Binder variants against the tail assembly chaperone

The target is the tail assembly chaperone: MSNVFTLDSLREETLRRYAPTKIELSDGSQVELKSVLKLKKKAREAVQEALKEIDNLDELAGDEDDEESDAELAEIVCEAIAKIIRLICTTPRKLLAELEHEDPQIQANLYTAVLTKWIGETQLGEAESSPA

The starting minibinder is: REEVRRLIRRLRESDDAEEIEYLYRRAVEALEELYREGKISRVVLKYQLFAAYMYYKYIYYIKIN

In silico complex, binder last:
């Protein structure tokens, strides 16, 4: 009795893992991000390749720690994340236009927040606040 | 610096849940230490912590799910 689960409960939990992440835009419309589990092999590999560009930021940053280099790093991050958004979003141009900002550091924060929400939509009940 | 890259590479190649969590934790610690030592900026730390988190969650879901 104490260890019995309904089949409908287990089915719903499983289907939720494959459900897309939905983001409501300022005009009330929604865009969808595919679950990681629904990405085809080629798309999965492409996501990893895009993340690799962020891995290498310390090589690209040089030795300077100033605001101009911070903006350049933010632009690299935005380019990498835009590649991921094009792979996971059903309407990527619409989403990217909504996130666009003239300050590249703000744009990068918006881009990372979207991906953090997307990857954090786990069916295992993890807390999904942004780590950035 | 190369230590962090090795940890991330091994994390990407792992298929064991305990190893994935261990490697992620080690990568976070190594990045934070680099920042405390002044070897990477706060902005680099922020983005590389984001990337490490993305790898952790992404690999976990693909390999362990």
């Amino acid at each position: 009795m104490s260890n019995v689960f309904t089949l409908d409960s287990l089915r719903e939990e499983t289907l939720r893992r494959y459900a897309p992440t939905k983001i409501e835009l300022s005009d009330g419309s929604q865009v969808e991000l595919k679950s990681v589990l629904k990405l085809k092999k080629k798309a999965r590999e492409a996501v990893q390749e895009a993340l690799k560009e962020i891995d290498n930021l310390d090589e690209l940053a040089g030795d300077e720690d100033d605001e101009e280099s911070d903006a350049e790093l933010a632009e690299i991050v935005c380019e990498a994340i835009a590649k991921i958004i094009r792979l996971i979003c059903t309407t990527p141009r619409k989403l990217l236009a909504e996130l666009e900002h003239e300050d590249p550091q703000i744009q990068a924060n918006l881009y990372t927040a979207v991906l953090t929400k997307w990857i954090g939509e786990t069916q295992l009940g993890e807390a999904e606040s942004s780590p950035a | 610096r190369e230590e962090v890259r090795r940890l991330i590479r091994r994390l990407r190649e792992s298929d064991d849940a305990e190893e994935i969590e261990y490697l992620y934790r080690r990568a976070v610690e190594a990045l934070e230490e680099l920042y405390r030592e002044g070897k990477i900026s706060r902005v680099v730390l922020k983005y590389q912590l984001f990337a490490a988190y993305m790898y952790y969650k992404y690999i976990y879901y693909i390999k362990i799910n």

All structures and binding outcomes here are predicted from models of the complex, not measured.

1. Binder Arg5, in helix 1, forms salt bridges with target Asp58 and Glu59. The mutation Arg5 to Gly is predicted to be neutral. Glycine keeps no lasting contact, which suggests that these bridges add little net benefit. The starting design remains the template, the best design so far, on which each variant is built and against which it is judged.

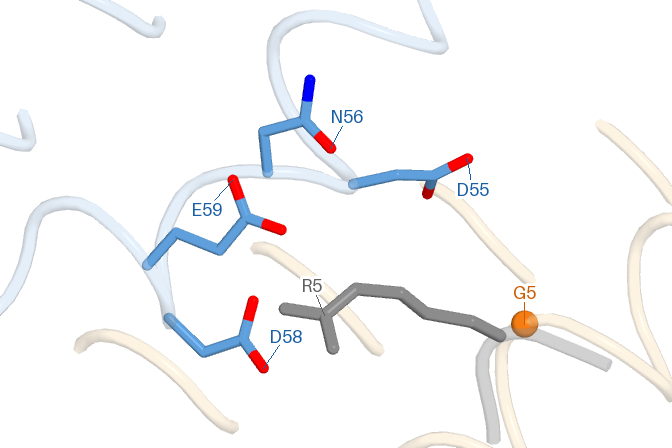
Binder Arg5 to Gly, old residue in gray and new in orange, with target Asp55, Asp58 and Glu59 in blue. Only one of the repeated predictions is pictured each time, with dashes for its possible hydrogen bonds; a bond that most other predictions lack is treated as absent in the text.

2. Tyr53 to Trp enlarges a ring in binder helix 3 that rests on target Ile119 and Pro131. The prediction is neutral. Tryptophan keeps target Ile119 and trades Pro131 for Thr116, Ser129 and Ser130, apparently an even exchange.

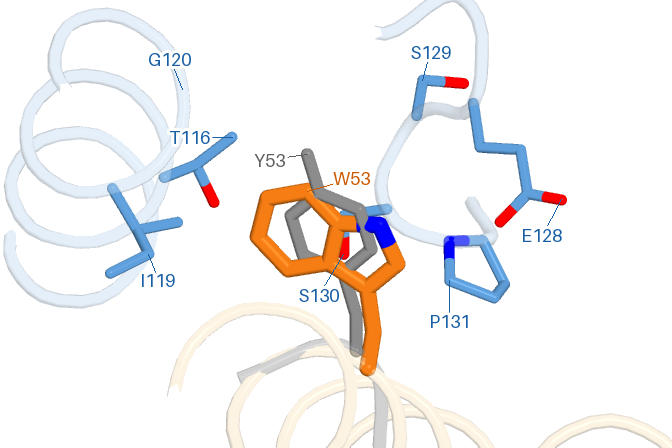
Binder Tyr53 to Trp, with target Thr116, Ile119, Ser129, Ser130 and Pro131.

3. At the binder's N-terminus, Arg1 to Ser removes a side chain that forms a salt bridge with target Asp58. This is predicted to be strongly beneficial, and the variant becomes the template. Serine hydrogen-bonds to that aspartate through its own backbone, while binder Tyr47 gains contact with target Leu73. A small residue may let the terminus settle more closely.

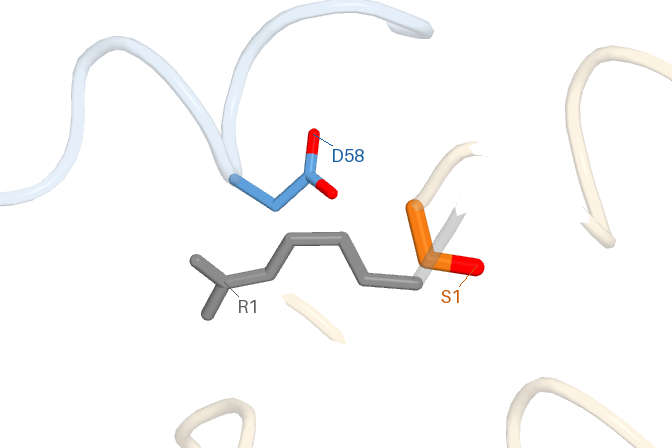
Binder Arg1 to Ser, beside target Asp58.

4. Binder Gln48, in helix 3, hydrogen-bonds to target Asp58 and the backbone of target Ile54 and Asp55. Gln48 to Arg is predicted to be neutral. Arginine forms salt bridges with both aspartates, but binder Arg5 loses its bridge to target Asp58, so gain and loss may cancel.

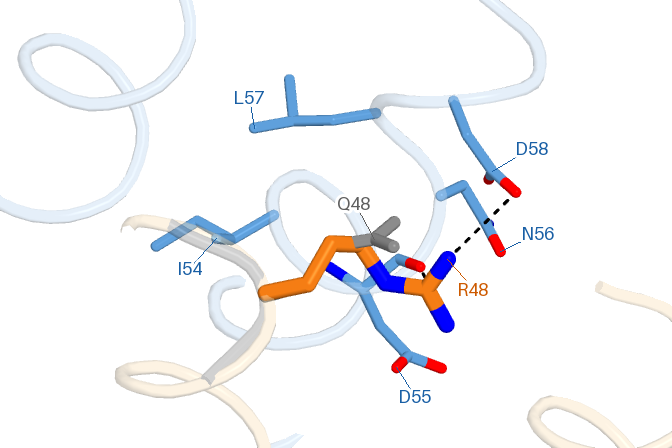
Binder Gln48 to Arg, with target Ile54, Asp55 and Asp58.

5. Asn65 to Gln lengthens the binder's C-terminal residue, which grazes target Arg17, Leu37 and Leu124. The predicted effect is neutral. Glutamine only brushes target Arg17, and although binder Tyr61 gains a hydrogen bond to the backbone of target Gln123, the terminus itself seems little engaged.

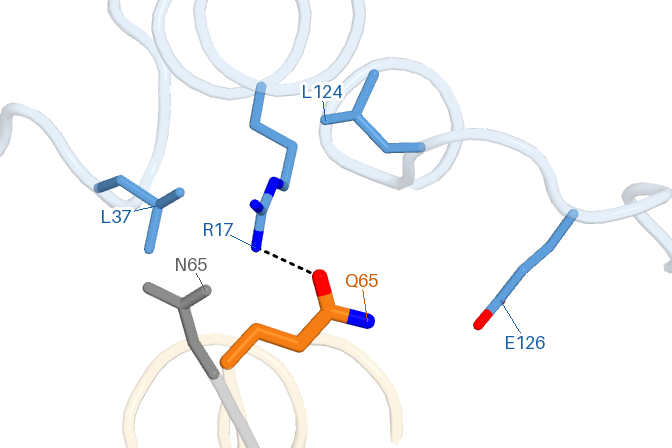
Binder Asn65 to Gln, near target Arg17, Leu37 and Leu124.

6. Gln48 to Tyr puts a ring where the binder hydrogen-bonds to target Ile54, Asp55 and Asp58. It is predicted to be deleterious. Tyrosine lies against target Asp55, Leu57 and Asp58 and makes hydrogen bonds of its own, but binder Val44 loses contact with target Asp58. Since flexible arginine is tolerated here, the rigid ring may be crowding its neighbors.

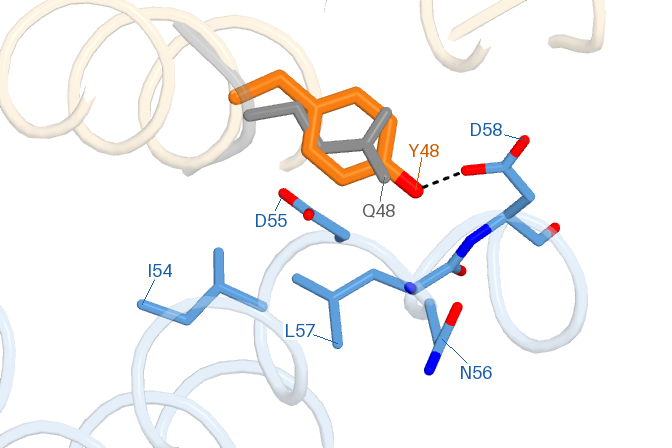
Binder Gln48 to Tyr, with target Asp55, Leu57 and Asp58.

7. This variant combines Tyr55 to Arg and Tyr61 to Lys in binder helix 3. Tyr55 lies against target Leu51 and hydrogen-bonds to target Asp55 and nearby backbone; Tyr61 contacts target Thr122 and Gln123. The pair is predicted to be strongly deleterious. The binder can no longer be placed reliably, so new contacts cannot be read. Exchanging two rings for charged chains may cost nonpolar packing, though neither mutation can be blamed alone.

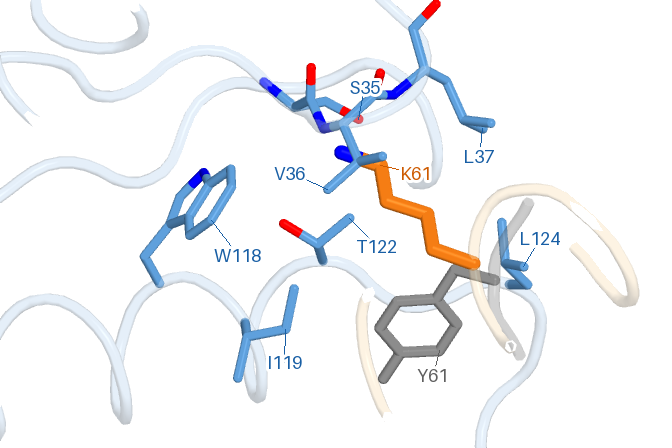
Binder Tyr61 to Lys, overlaid on the earlier design's pose, with target Val36, Leu37, Ile119 and Thr122.

8. Tyr24 to Val, in binder helix 2, comes with Asn65 to Asp at the C-terminus. The tyrosine skims target Pro131, and the asparagine skims target Arg17, Leu37 and Leu124. Together the mutations are predicted to be deleterious. Neither new residue holds a contact, and binder Tyr47 loses target Leu73. Such peripheral changes do not clearly explain the result.

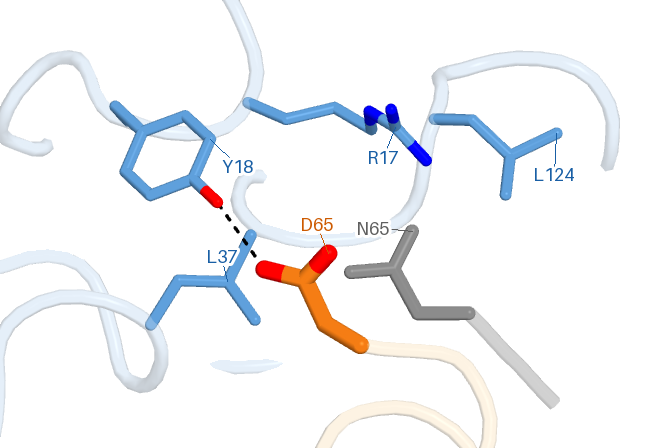
Binder Asn65 to Asp, near target Arg17, Tyr18, Leu37 and Leu124.

9. Arg5 to Tyr replaces the binder's partner for target Asp58 and Glu59 with an aromatic residue. The prediction is strongly deleterious. Tyrosine finds no stable contact, and binder Ser1 now bonds to target Asp58 through its side chain instead of its backbone. Glycine removes the same salt bridges harmlessly in the starting design, so the likelier cause is a ring disturbing the N-terminus.

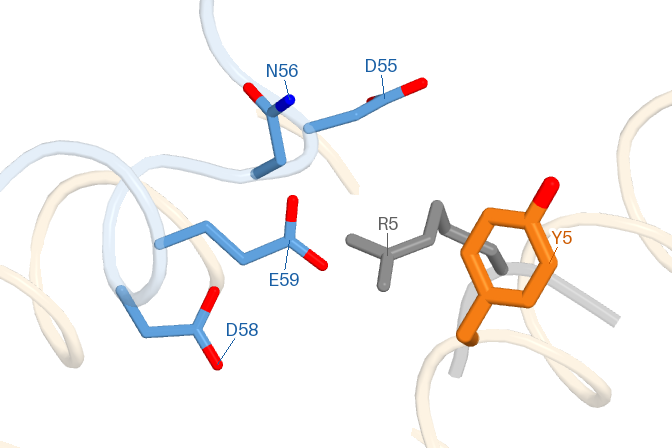
Binder Arg5 to Tyr, with target Asp55, Asn56, Asp58 and Glu59.

10. Binder Tyr58, in helix 3, sits among target Val36, Arg44, Val47, Gln48, Trp118 and Ile119, and hydrogen-bonds to the Arg44 backbone. Tyr58 to Glu is predicted to be neutral. Glutamate makes only glancing contacts there, which suggests that the tyrosine contributes less than its many neighbors imply.

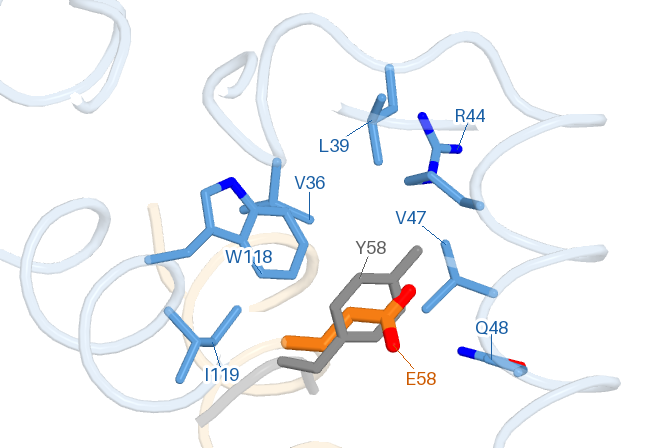
Binder Tyr58 to Glu, among target Val36, Arg44, Val47 and Ile119.

11. Tyr58 to Leu exchanges the same binder ring, between target Val36, Arg44 and Trp118, for a branched aliphatic group. This mutation is predicted to be beneficial and joins the template. Leucine fits against target Val36, Val47, Gln48 and Ile119, and binder Arg12 now reaches target Gln48. This largely nonpolar pocket seems to prefer a compact hydrophobe to either a ring or a charge.

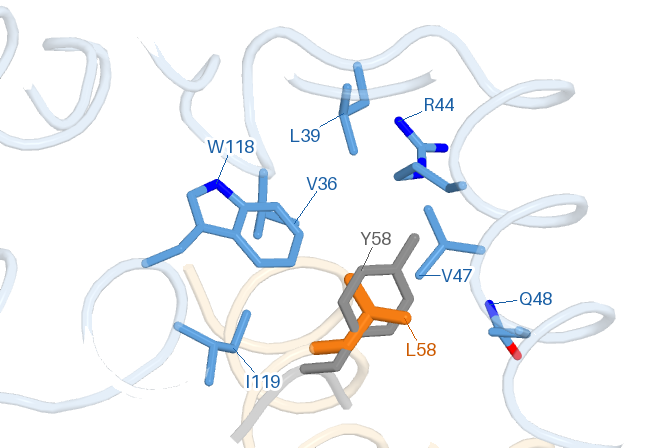
Binder Tyr58 to Leu, among target Val36, Val47, Gln48 and Ile119.

12. Midway along binder helix 3, Met54 nestles against target Leu51, Leu115, Trp118 and Ile119. For Met54 to Ile, the predicted effect is neutral. Isoleucine keeps all of these but Trp118, so an aliphatic chain of similar size appears sufficient. The template retains methionine.

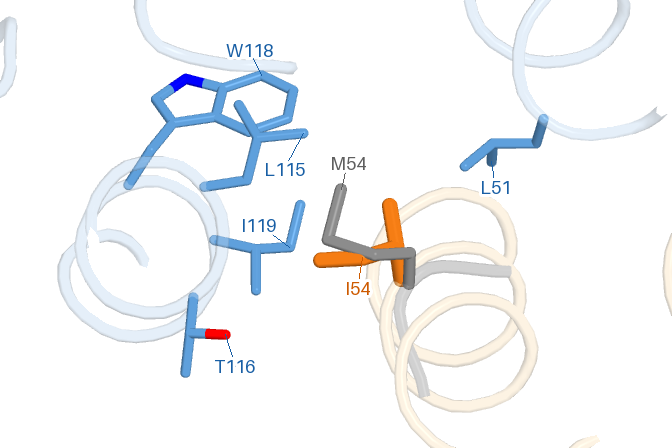
Binder Met54 to Ile, with target Leu51, Leu115, Trp118 and Ile119.

13. This variant combines Tyr55 to His and Tyr61 to Ile. In the template, binder Tyr55 contacts target Gln48, Leu51, Lys52 and Asp55, while binder Tyr61 rests on target Val36 and Ile119. The pair is predicted to be beneficial, and both mutations are carried forward. Histidine keeps the packing with target Leu51 and the hydrogen bond to Asp55; isoleucine adds target Leu37 and Thr122. Smaller side chains may fit more snugly, but their separate contributions are unknown.

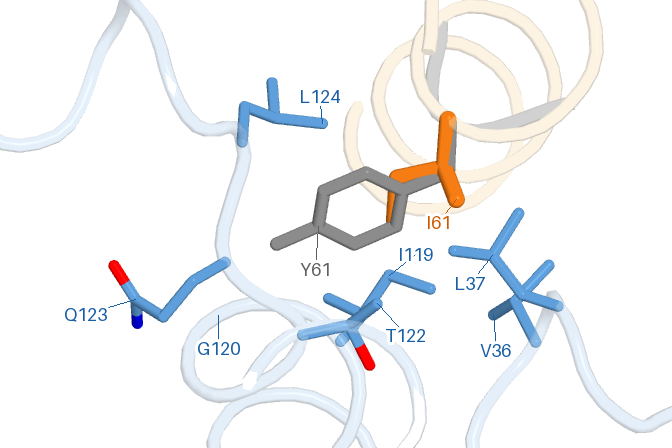
Binder Tyr61 to Ile, with target Val36, Leu37, Ile119 and Thr122.

14. Arg5 to Asn shortens the binder residue that pairs with target Asp58 and Glu59 and hydrogen-bonds to the backbone of target Asp55. It is predicted to be neutral. Asparagine bonds to target Asn56 instead. As with glycine, the positive charge seems dispensable when the replacement is small.

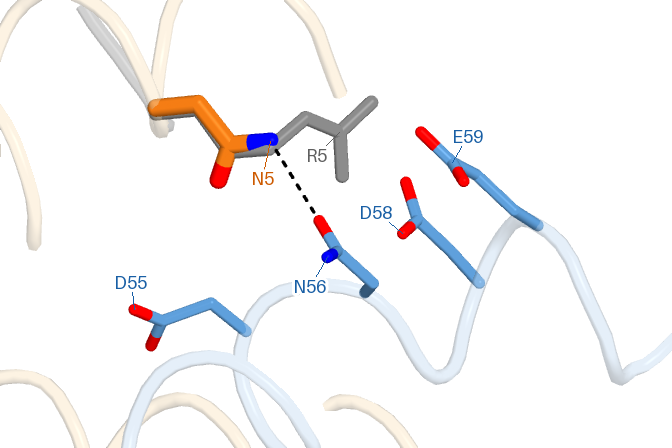
Binder Arg5 to Asn, with target Asp55, Asn56, Asp58 and Glu59.

15. Met54 to Tyr and Lys57 to Tyr come together in binder helix 3. The methionine contacts target Leu51, Leu115, Trp118 and Ile119, and the lysine leans on Ile119. This variant is predicted to be strongly deleterious. Both rings make extensive contact, but binder Phe50 loses target Ile54, and binder Ile61 loses target Ile119 and Thr122. The combined bulk may prop the helix away from the surface on either side.

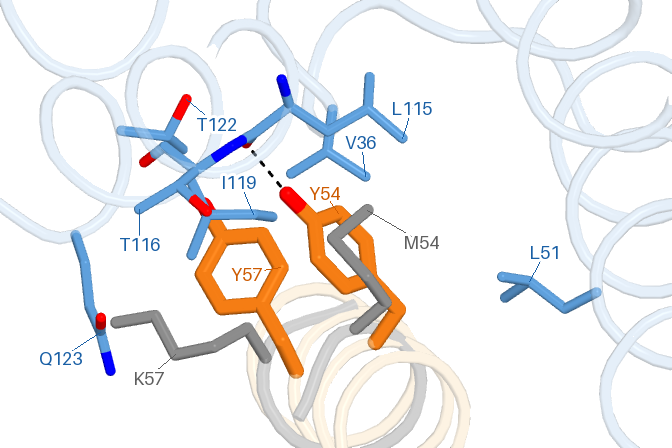
Binder Met54 to Tyr and Lys57 to Tyr, with target Leu51, Leu115, Ile119 and Thr122.

16. Binder His55 touches target Leu51 and hydrogen-bonds to target Asp55. His55 to Arg is predicted to be deleterious. Arginine forms a salt bridge with that aspartate and bonds to target Gln48, but gives up the leucine. Tyrosine and histidine both cover that leucine, so ring packing probably matters more here than charge pairing.

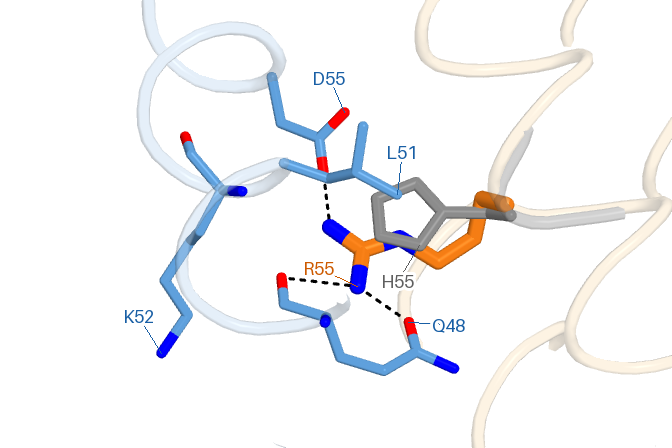
Binder His55 to Arg, with target Gln48, Leu51, Lys52 and Asp55.

17. Tyr47 to Ala and Lys57 to Ala trim two side chains on binder helix 3. The tyrosine sits against target Leu57, Ala74, Val77 and Ala108, and the lysine against target Ile119. The prediction is neutral. Binder Ala47 scarcely reaches the target, while binder Ala57 contacts target Ile119 and Leu124. New packing by binder Val44, Gln48 and Tyr53 may compensate for the missing ring.

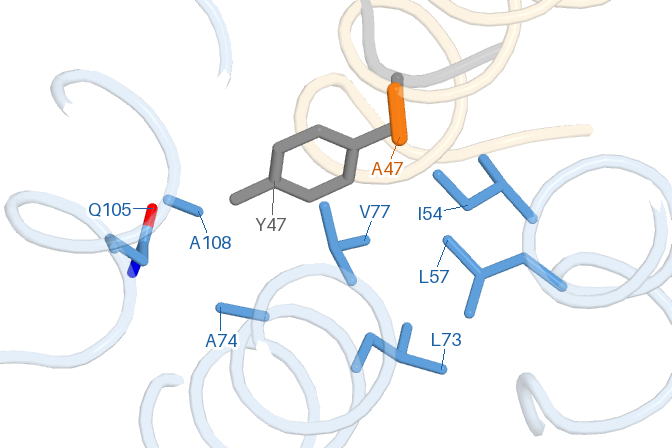
Binder Tyr47 to Ala, with target Leu57, Ala74, Val77 and Ala108.

18. Early in binder helix 3, Val44 rests on target Asp58. Val44 to Ile is predicted to be neutral. The longer side chain also reaches target Leu73, apparently too small a gain to matter.

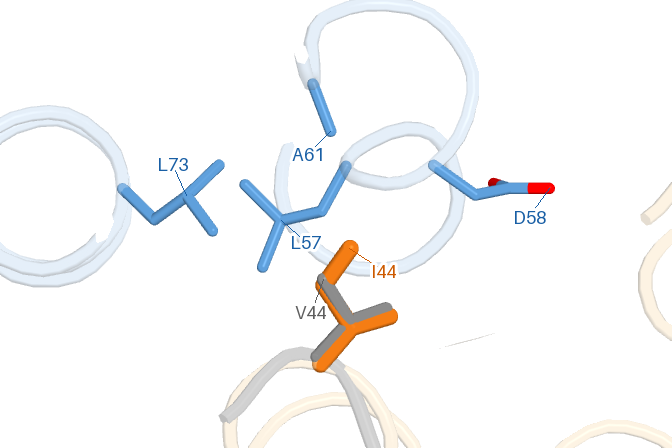
Binder Val44 to Ile, with target Asp58 and Leu73.

19. Binder Ser41, in the loop before helix 3, lightly touches target Asp65. The predicted effect of Ser41 to Arg is neutral. Arginine contacts target Glu64, Asp65 and Ser69 and forms a salt bridge with target Asp70. Competition from water and the cost of ordering a long side chain may offset these gains.

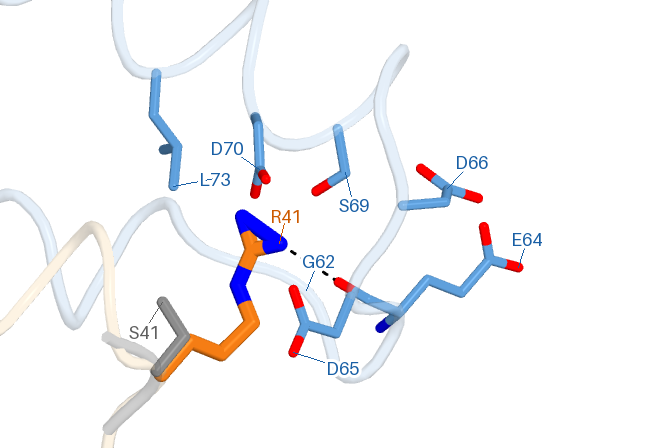
Binder Ser41 to Arg, with target Glu64, Asp65, Ser69 and Asp70.

The best design overall is variant 13, which carries Arg1 to Ser, Tyr55 to His, Tyr58 to Leu and Tyr61 to Ile. Together these mutations are predicted to be strongly beneficial relative to the start, and the interface is modeled with confidence.

Its sequence is: SEEVRRLIRRLRESDDAEEIEYLYRRAVEALEELYREGKISRVVLKYQLFAAYMHYKLIYIIKIN

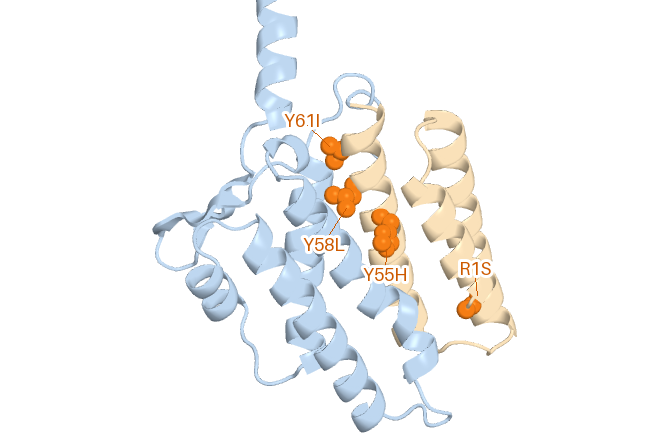
The whole final complex, with the target in pale blue, the binder in pale orange and the side chains that differ from the start as orange spheres.

The predictions favor a binder whose helix 3 lays a closely fitting nonpolar face on the target. Binder Phe50, never varied here, lies against target Ile54, Ile81, Thr112 and Leu115. Binder position 54 suits methionine or isoleucine against target Leu51, Leu115 and Ile119, and position 58 suits leucine beside target Val36 and Ile119. Binder His55 and Ile61 are favored as a pair, the first covering target Leu51 while bonding to Asp55, the second meeting target Val36, Leu37, Ile119 and Thr122.

Around target Asp58, the models prefer serine to arginine at binder position 1 and accept a flexible hydrogen-bond donor, glutamine or arginine, at binder position 48. Extra salt bridges to the target's acidic residues bring no predicted gain. In the binder, the predictions argue against tyrosine at 5 or 48, paired tyrosines at 54 and 57, valine at 24 combined with aspartate at 65, and arginine at 55, whether alone or with lysine at 61.